# A nanobody against a bacterial polyketide cyclase, mutation by mutation

The target is a bacterial polyketide cyclase, or possibly one domain of it.

Target sequence: MIFQKGYNHLYKYITTEKLVWKKQVTIKTKATPEQVWKLWSDVDNWNSWDTQTEYSSLNGDFEVGTELIIKPAGGPKSKCKLIEVSPKKSFTVLGSLPLTKMYFIHELEKKGSETSITHSVEMKGPLTFMFSRIIGKNMEEELKEAMDNLSKMAENS

Starting nanobody: QVQLAESGGGLVQPGGSLRLSCSASGGSGEIEWMGWYRQAPGKQRELVASIDLSGSGKTNYADSVKGRFTISRDNVEKRVYLEMNNLKPEDTAVYYCNAWNMSGDYWGQGTQVTVSS

Structure prediction before any mutation:
Amino acid sequence: MIFQKGYNHLYKYITTEKLVWKKQVTIKTKATPEQVWKLWSDVDNWNSWDTQTEYSSLNGDFEVGTELIIKPAGGPKSKCKLIEVSPKKSFTVLGSLPLTKMYFIHELEKKGSETSITHSVEMKGPLTFMFSRIIGKNMEEELKEAMDNLSKMAENS
Amino acid sequence: QVQLAESGGGLVQPGGSLRLSCSASGGSGEIEWMGWYRQAPGKQRELVASIDLSGSGKTNYADSVKGRFTISRDNVEKRVYLEMNNLKPEDTAVYYCNAWNMSGDYWGQGTQVTVSS
Repeated sequence: MIFQKGYNHLYKYITTEKLVWKKQVTIKTKATPEQVWKLWSDVDNWNSWDTQTEYSSLNGDFEVGTELIIKPAGGPKSKCKLIEVSPKKSFTVLGSLPLTKMYFIHELEKKGSETSITHSVEMKGPLTFMFSRIIGKNMEEELKEAMDNLSKMAENS
Repeated sequence: QVQLAESGGGLVQPGGSLRLSCSASGGSGEIEWMGWYRQAPGKQRELVASIDLSGSGKTNYADSVKGRFTISRDNVEKRVYLEMNNLKPEDTAVYYCNAWNMSGDYWGQGTQVTVSS
């Protein structure tokens, strides 16, 4: 299929998506999608449930196009963009590293009396292997811990 | 510094069509996301459509324009389009192109779209 590389396509004939790294964690919670969404949309307080976030802030409303800042523990501050928001269902944040794009994907699905929470992280680009070793080493465990905290907080809200 | 050039606005009858174009030049990095916003007199600027330029080409639309507007990218040039079909008087606004990457959030000067009989 068509490779969706932006303006560099003209200068690099071979465009490939095979340099993709992904990790995904799914948990179940007794919280409702609304309860989880309240915590997800409260960007300035993400560090209350995610110990891997030093601070974060939203520059506007929680909607597509809004910029946000994320300072991860042990890493540099980054500007990011909300690129997908479906209230009480999902949202996606786009971040950028040198020659590598990061997607932080968040999904909710109501399943009977429980809600399924899925957090996914994807990296794409020429330097994905390097960054996956630097910031992806313990990603699955760190996601699980943050998501368990999120679940507990949402259930008690 | 990224510079944006918009074109394609104008006056059109209800039910008509227009195609807006936005090109990006300059700057020291790839543009990763682009969107079209609009602002009608007395109203807040609102996102109409957006496209992820950094990977998948995923698009997003405001509910008020779904099925009528299509955002797309040129495969070769740093350019995005907004095809606007079945235009309504409520679509009358100044339309702004917005581009983003880690270095900045860039805006065009706007192009007027007027839907009037």

The site lies mostly on beta strands, where the target's hydrophobic I83 and L94 sit among polar and charged residues, including E67, K79, K81, S96, K101 and Y103. A neighbouring loop contributes V64. Numbering is sequential along each chain and follows no antibody scheme.

All structures and binding effects here come from computation, and none has been measured. Each mutant is built on and compared with the reference, the best design so far.

## 1. S56D and M102Q

Binder S56, in CDR2, only grazes target Y103, while M102, in CDR3, packs against target S96. Introducing S56D and M102Q increases the predicted affinity, and this mutant becomes the reference.

D56 forms a salt bridge with target K124. Q102 keeps the S96 contact, packs against target K79 and hydrogen-bonds to its backbone. These gains plausibly outweigh a lost salt bridge between binder D105 and target K81, though neither mutation can be credited alone.

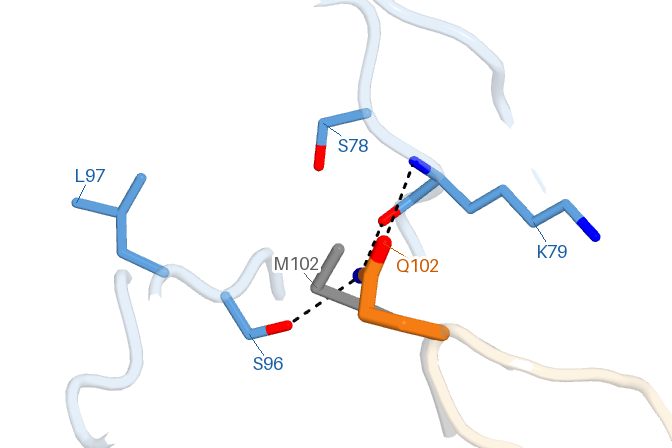
M102Q near target S78, K79, S96 and L97, with the old side chain gray, the new one orange and target residues blue. In every panel, a dashed line is a polar contact in that particular model; the text goes by what most predictions agree on, which may be fewer bonds.

## 2. D52V

Binder D52, in CDR2, packs against target Y103 and hydrogen-bonds to it. For the D52V mutant, predicted affinity improves, so valine is carried forward.

V52 packs against target I83 and L94, a greasy patch that probably suits it better than a carboxylate, which is costly to strip of water. The gain comes even though binder W33 loses touch with I83, G55 loses its backbone hydrogen bond to Y103, and K58 now sits near the similarly charged target K124.

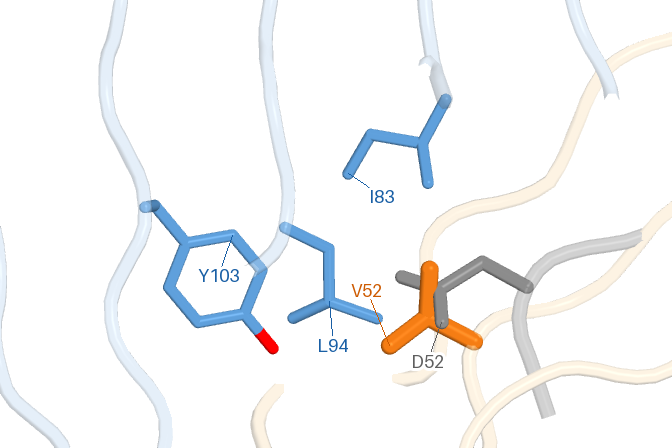
D52V with target I83, L94 and Y103.

## 3. W33E and S54L

Binder W33, in CDR1, rests on target G65 and K81. S54, in CDR2, lies against target K101 and makes a backbone hydrogen bond to Y103. With W33E and S54L, the nanobody is predicted to bind far more loosely, and the reference stands.

No reliable pose emerges. Losing the broad tryptophan ring is a plausible cause, but the leucine may also contribute.

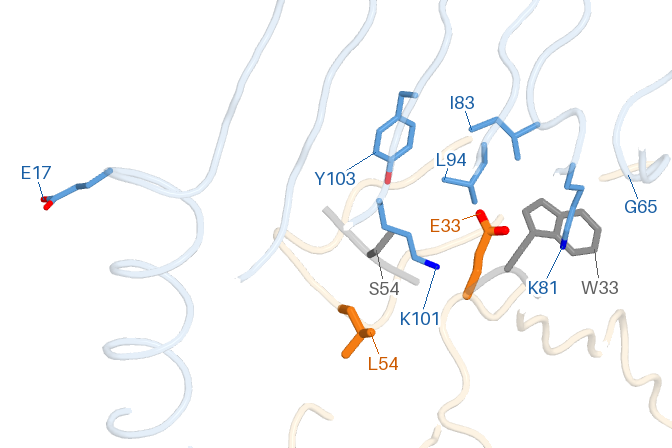
W33E and S54L with target E17, G65, K81, I83, L94, K101 and Y103.

## 4. E30R

Binder E30, in CDR1, has no steady partner on the target. Introducing E30R leaves the predicted affinity about the same, and it is not kept.

R30 finds no partner either, which probably explains why reversing the charge matters so little. Elsewhere, binder Q102 loses a hydrogen bond that it makes to target S96 in the reference, and binder D105 approaches the likewise negative target E67.

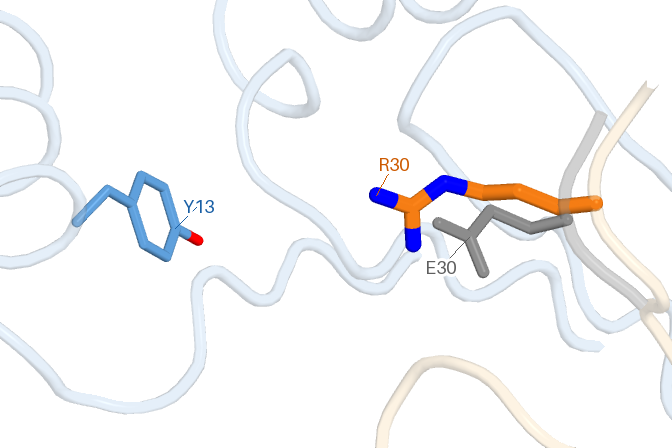
E30R with target Y13.

## 5. K58F

Binder K58, in CDR2, sits near target K124, one positive charge beside another. For the K58F mutant, computed affinity declines sharply, and lysine stays.

The nanobody takes a different pose, in which F58 makes no steady target contact. Removing a repulsion ought to help, so the lysine's contacts do not explain this result.

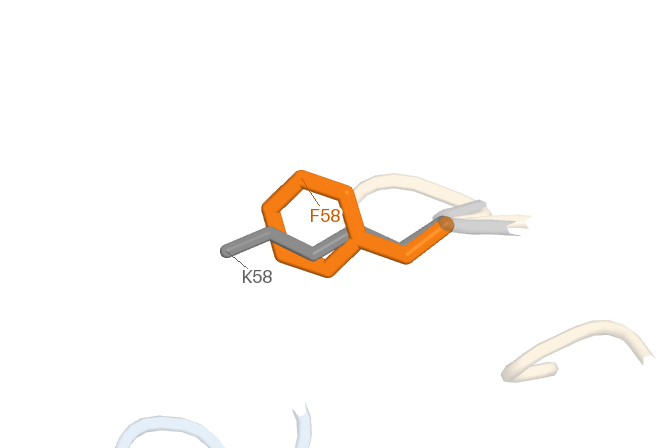
K58F, with the old binder laid onto the new pose and no target residue close enough to draw.

## 6. V52I and K58I

Binder V52 packs against target I83 and L94, and K58 neighbours target K124. The mutant carrying V52I and K58I is expected to bind much more loosely and is set aside.

Its pose is uncertain. Isoleucine might crowd the patch that valine fits, but replacing K58 alone was already damaging, so the larger residue at 52 need not be responsible.

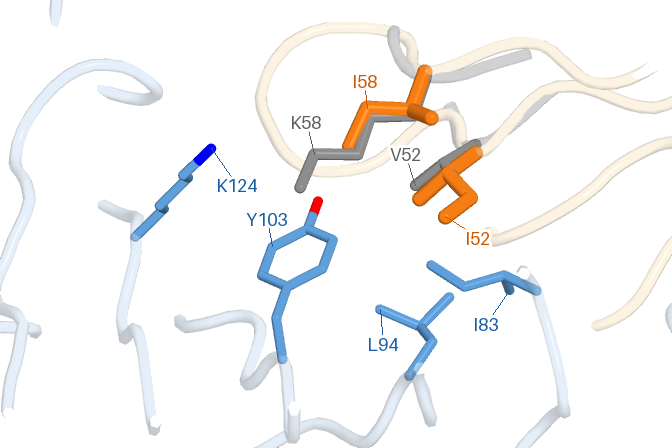
V52I and K58I, laid onto the earlier pose, with target I83, L94, Y103 and K124.

## 7. E30L and E32T

In CDR1, binder E30 lacks a steady contact, whereas E32 hydrogen-bonds to target S96 and packs against K101. Introducing E30L and E32T decreases the predicted affinity, so both glutamates remain.

L30 has no lasting contact, and T32 keeps the K101 packing without the hydrogen bond. Binder Q102 also loses its bond to S96, and D105 nears target E67, as with E30R. Threonine may be too short to reach S96, although its effect is not isolated.

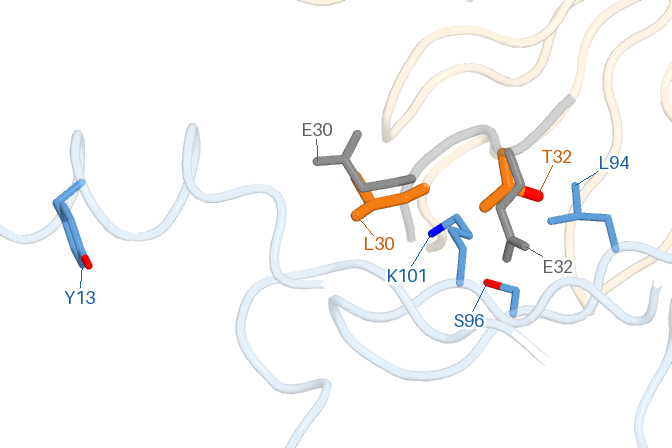
E32T and E30L with target Y13, L94, S96 and K101.

## 8. E32T and S50R

Binder E32 contacts target S96 and K101, while S50, in CDR2, just brushes target V64. For the mutant with E32T and S50R, predicted affinity falls steeply, and neither is retained.

There is no dependable pose to inspect. A long, charged arginine may fit poorly beside the nonpolar V64, compounding any cost of shortening residue 32.

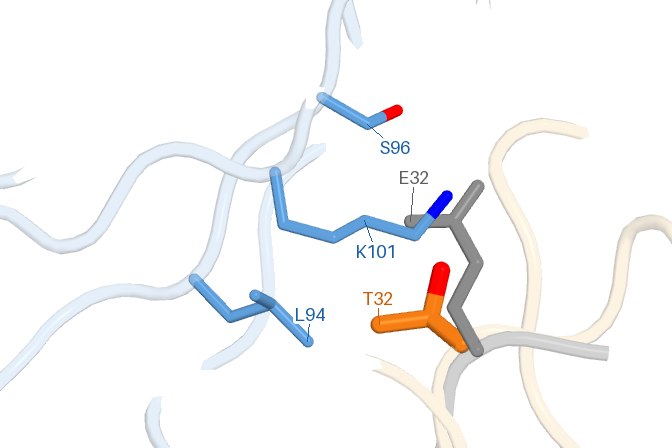
E32T, laid onto the earlier pose, with target L94, S96 and K101.

## 9. S54L and N98W

Binder S54 contacts target K101 and Y103, and N98, in CDR3, makes only glancing contact with target K81. With S54L and N98W, modelled binding is far looser, leaving the reference in place.

The nanobody cannot be placed with confidence. Both mutations add bulk and could crowd the interface. This is the second steep loss involving S54L, but each time another mutation accompanies it.

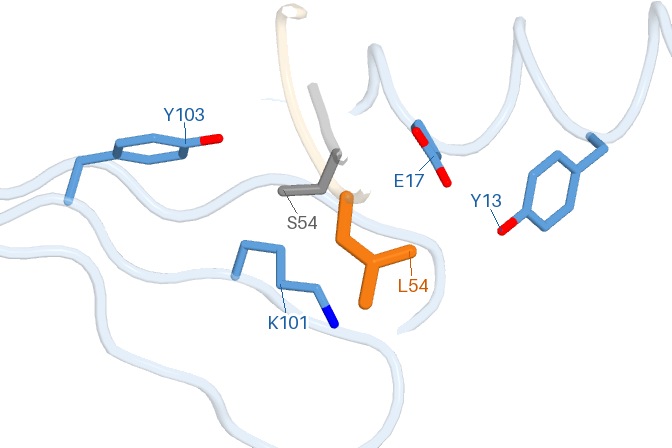
S54L, laid onto the earlier pose, with target Y13, E17, K101 and Y103.

## 10. W33V

The ring of binder W33 spans target G65 and K81. Introducing W33V greatly decreases the predicted affinity, so tryptophan is retained.

V33 still touches K81 but no longer reaches G65, and binder D105 moves near target E67. Glycine has no side chain, leaving backbone open for a flat ring to cover. This single mutation suggests that hydrophobicity is not enough here, and that size and shape matter.

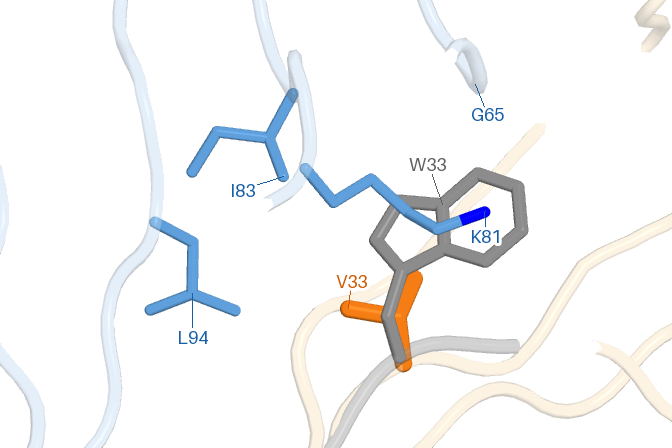
W33V with target G65, K81, I83 and L94.

## 11. K58W

Binder K58 again starts beside target K124. For the K58W mutant, expected affinity drops heavily, and the reference is unchanged.

The pose changes, with W58 packing against target K12, outside the original site. All three hydrophobic replacements at 58 fare badly, two of them alone. Perhaps a flexible, charged side chain helps favor the original orientation, but the contacts do not establish why.

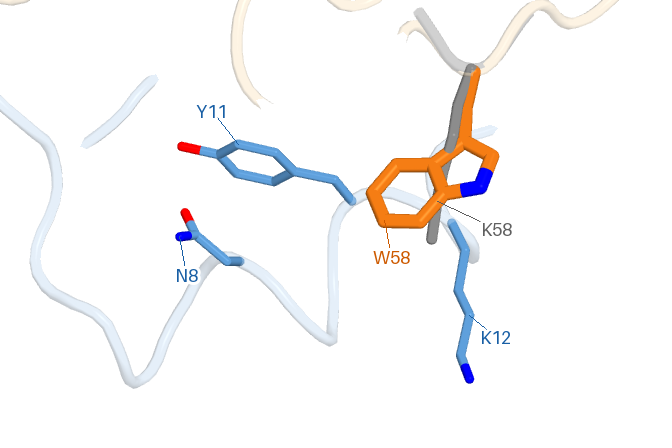
K58W, with the old binder laid onto the new pose, near target N8, Y11 and K12.

## 12. S54T

Binder S54 packs against target K101 and hydrogen-bonds to Y103 through the backbone. With S54T, the nanobody is predicted to bind about as tightly as the reference and the mutation is not adopted.

T54 preserves both contacts, suggesting room for one extra methyl group. Binder W33 regains target I83, while Q102 trades its hydrogen bond with target S96 for packing.

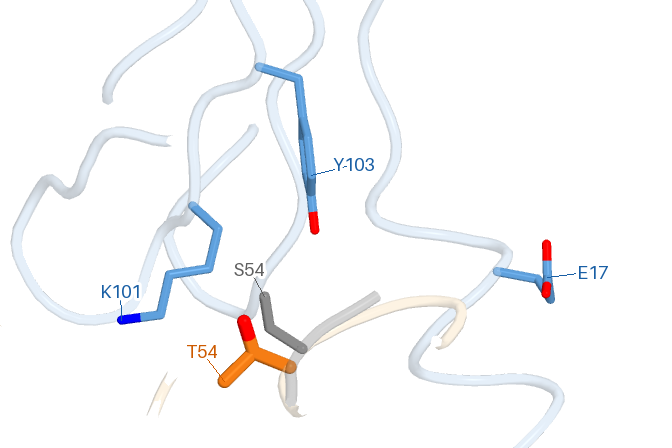
S54T with target E17, K101 and Y103.

## 13. E30Y and V52Q

Binder E30 has no regular target partner, and V52 sits on target I83 and L94. Introducing E30Y and V52Q sharply lowers the computed affinity, and the pair is discarded.

No convincing pose is found. A polar amide on the hydrophobic patch is the likelier problem, consistent with valine outperforming aspartate, but the tyrosine cannot be cleared.

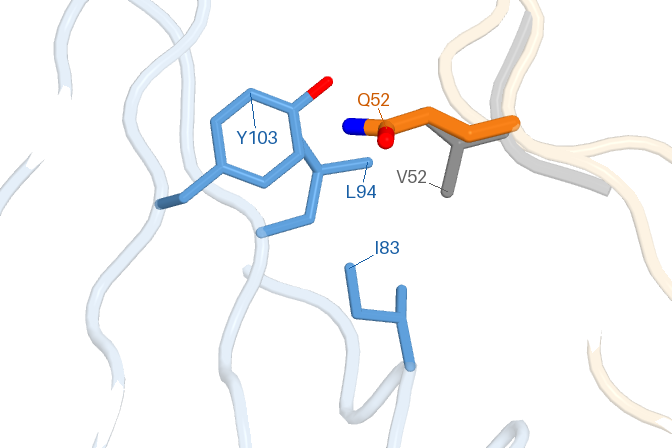
V52Q, laid onto the earlier pose, with target I83, L94 and Y103.

## 14. W33D and Q102E

Binder W33 covers target G65 and K81. Q102 packs against target K79 and hydrogen-bonds to its backbone and to S96. For the mutant with W33D and Q102E, predicted affinity declines greatly, so neither carries forward.

The pose is unreliable. Losing the ring could be enough, as W33V suggests, and glutamate also lacks glutamine's side-chain hydrogen-bond donor. Nearby target lysines apparently do not guarantee that acids will help.

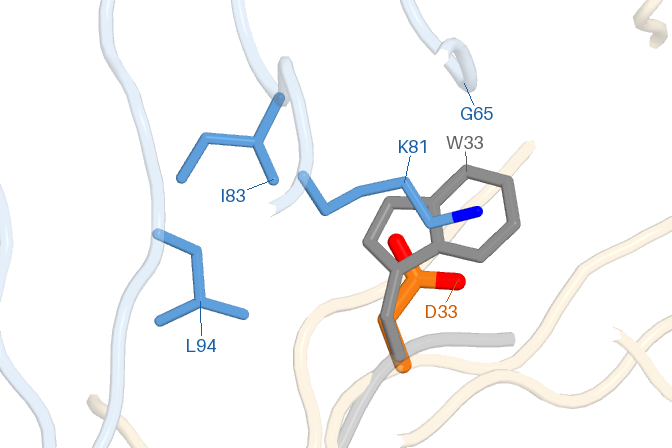
W33D, laid onto the earlier pose, with target G65, K81, I83 and L94.

## 15. G104W

Binder G104, in CDR3, scarcely contacts target K79. With G104W, predicted binding is much like that of the reference, which keeps its glycine.

W104 makes no steady target contact, so its bulk probably adds little to the interface. Binder Q102 gains a hydrogen bond to the backbone of target S96 but stops packing against K79.

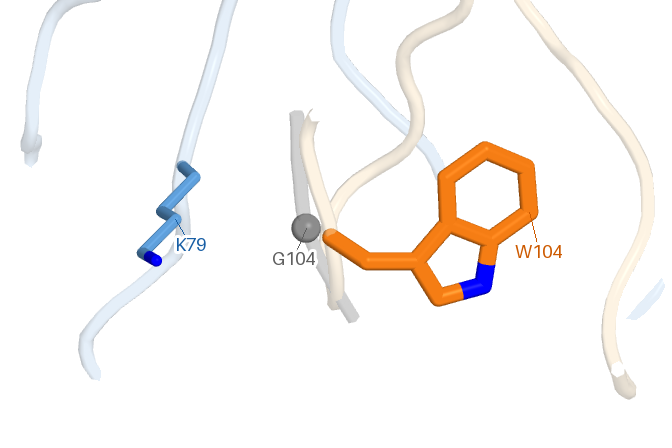
G104W with target K79.

## 16. L53T and S54P

In CDR2, binder L53 has no stable target contact, while S54 touches target K101 and Y103. Introducing L53T and S54P increases the predicted affinity, making this the new reference.

T53 makes a backbone hydrogen bond to target K101, which P54 only skims. Binder V52 now also packs against K101 as E32 stops doing so, and D56 gains a hydrogen bond to target Y103. Proline restricts backbone motion and may help seat the loop, but the gain belongs to the pair.

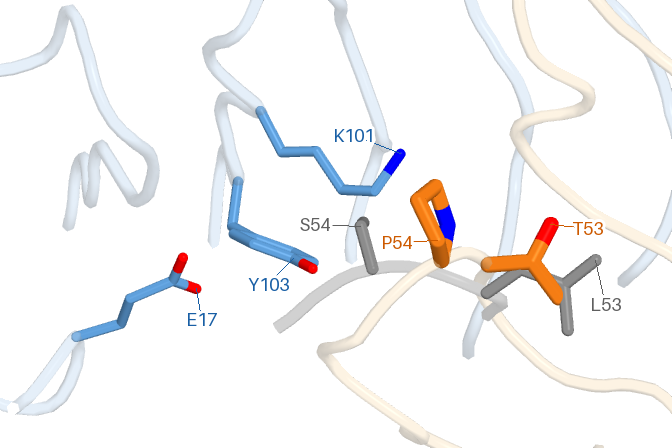
S54P and L53T with target E17, K101 and Y103.

## 17. D56Q and D105A

Binder D56 hydrogen-bonds to target Y103 and forms a salt bridge with K124, while D105, in CDR3, lightly touches target K81. For the mutant with D56Q and D105A, predicted affinity plunges, and the reference stands.

The pose shifts, and neither new residue holds a target contact. Binder V52 loses target L94, and Q102 no longer packs against target K79. Losing the carboxylate at 56 is the likelier cause, though D105A may contribute.

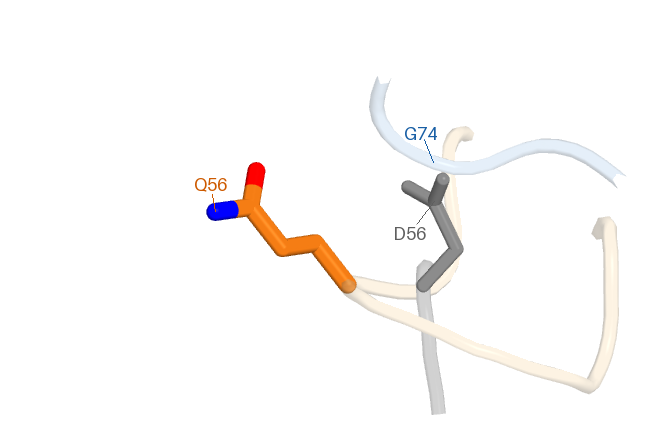
D56Q, with the old binder laid onto the new pose, near target G74.

## The final design

The best design is mutant 16, carrying D52V, L53T, S54P, S56D and M102Q. It is predicted to bind far better than the starting nanobody, with a confidently modelled interface.

Final sequence: QVQLAESGGGLVQPGGSLRLSCSASGGSGEIEWMGWYRQAPGKQRELVASIVTPGDGKTNYADSVKGRFTISRDNVEKRVYLEMNNLKPEDTAVYYCNAWNQSGDYWGQGTQVTVSS

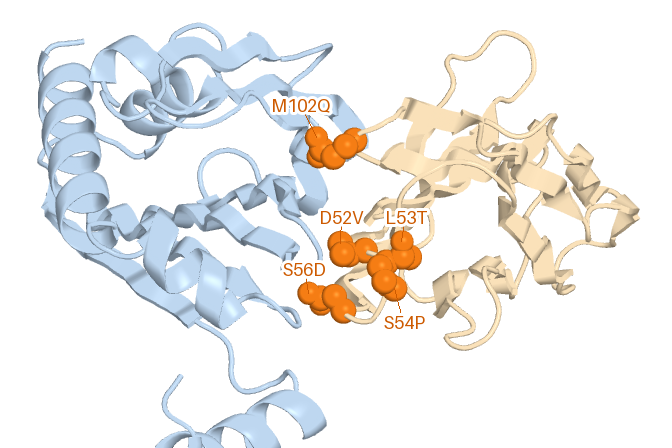
The whole final complex, with the target pale blue, the binder pale orange and side chains that differ from the start as orange spheres.

## What this target wants

The predictions favor hydrophobic packing surrounded by well-placed polar groups. Single mutations support a broad ring at binder position 33, over target G65 and K81, and a compact nonpolar valine at 52, against target I83 and L94. They also favor lysine over aromatics at 58, where it finally packs against target Y103 despite neighbouring K124.

Paired mutations support, less directly, an acid at binder position 56 for target K124 and Y103, glutamine at 102 for K79 and S96, and glutamate at 32 for S96. Binder T53 and P54 are favored together beside target K101.

Binder W100 hydrogen-bonds to target E67 and packs against K79, C80 and K81, while framework L47 and N60 meet target V64. These three appear in both the starting and final interfaces but are never varied.

The predictions argue against shrinking binder W33, making 52 polar or making 58 hydrophobic, and more tentatively against neutralizing D56 or adding bulk at 50, 54 and 98. Arginine at 30 and tryptophan at 104 find no steady partner and offer no predicted gain.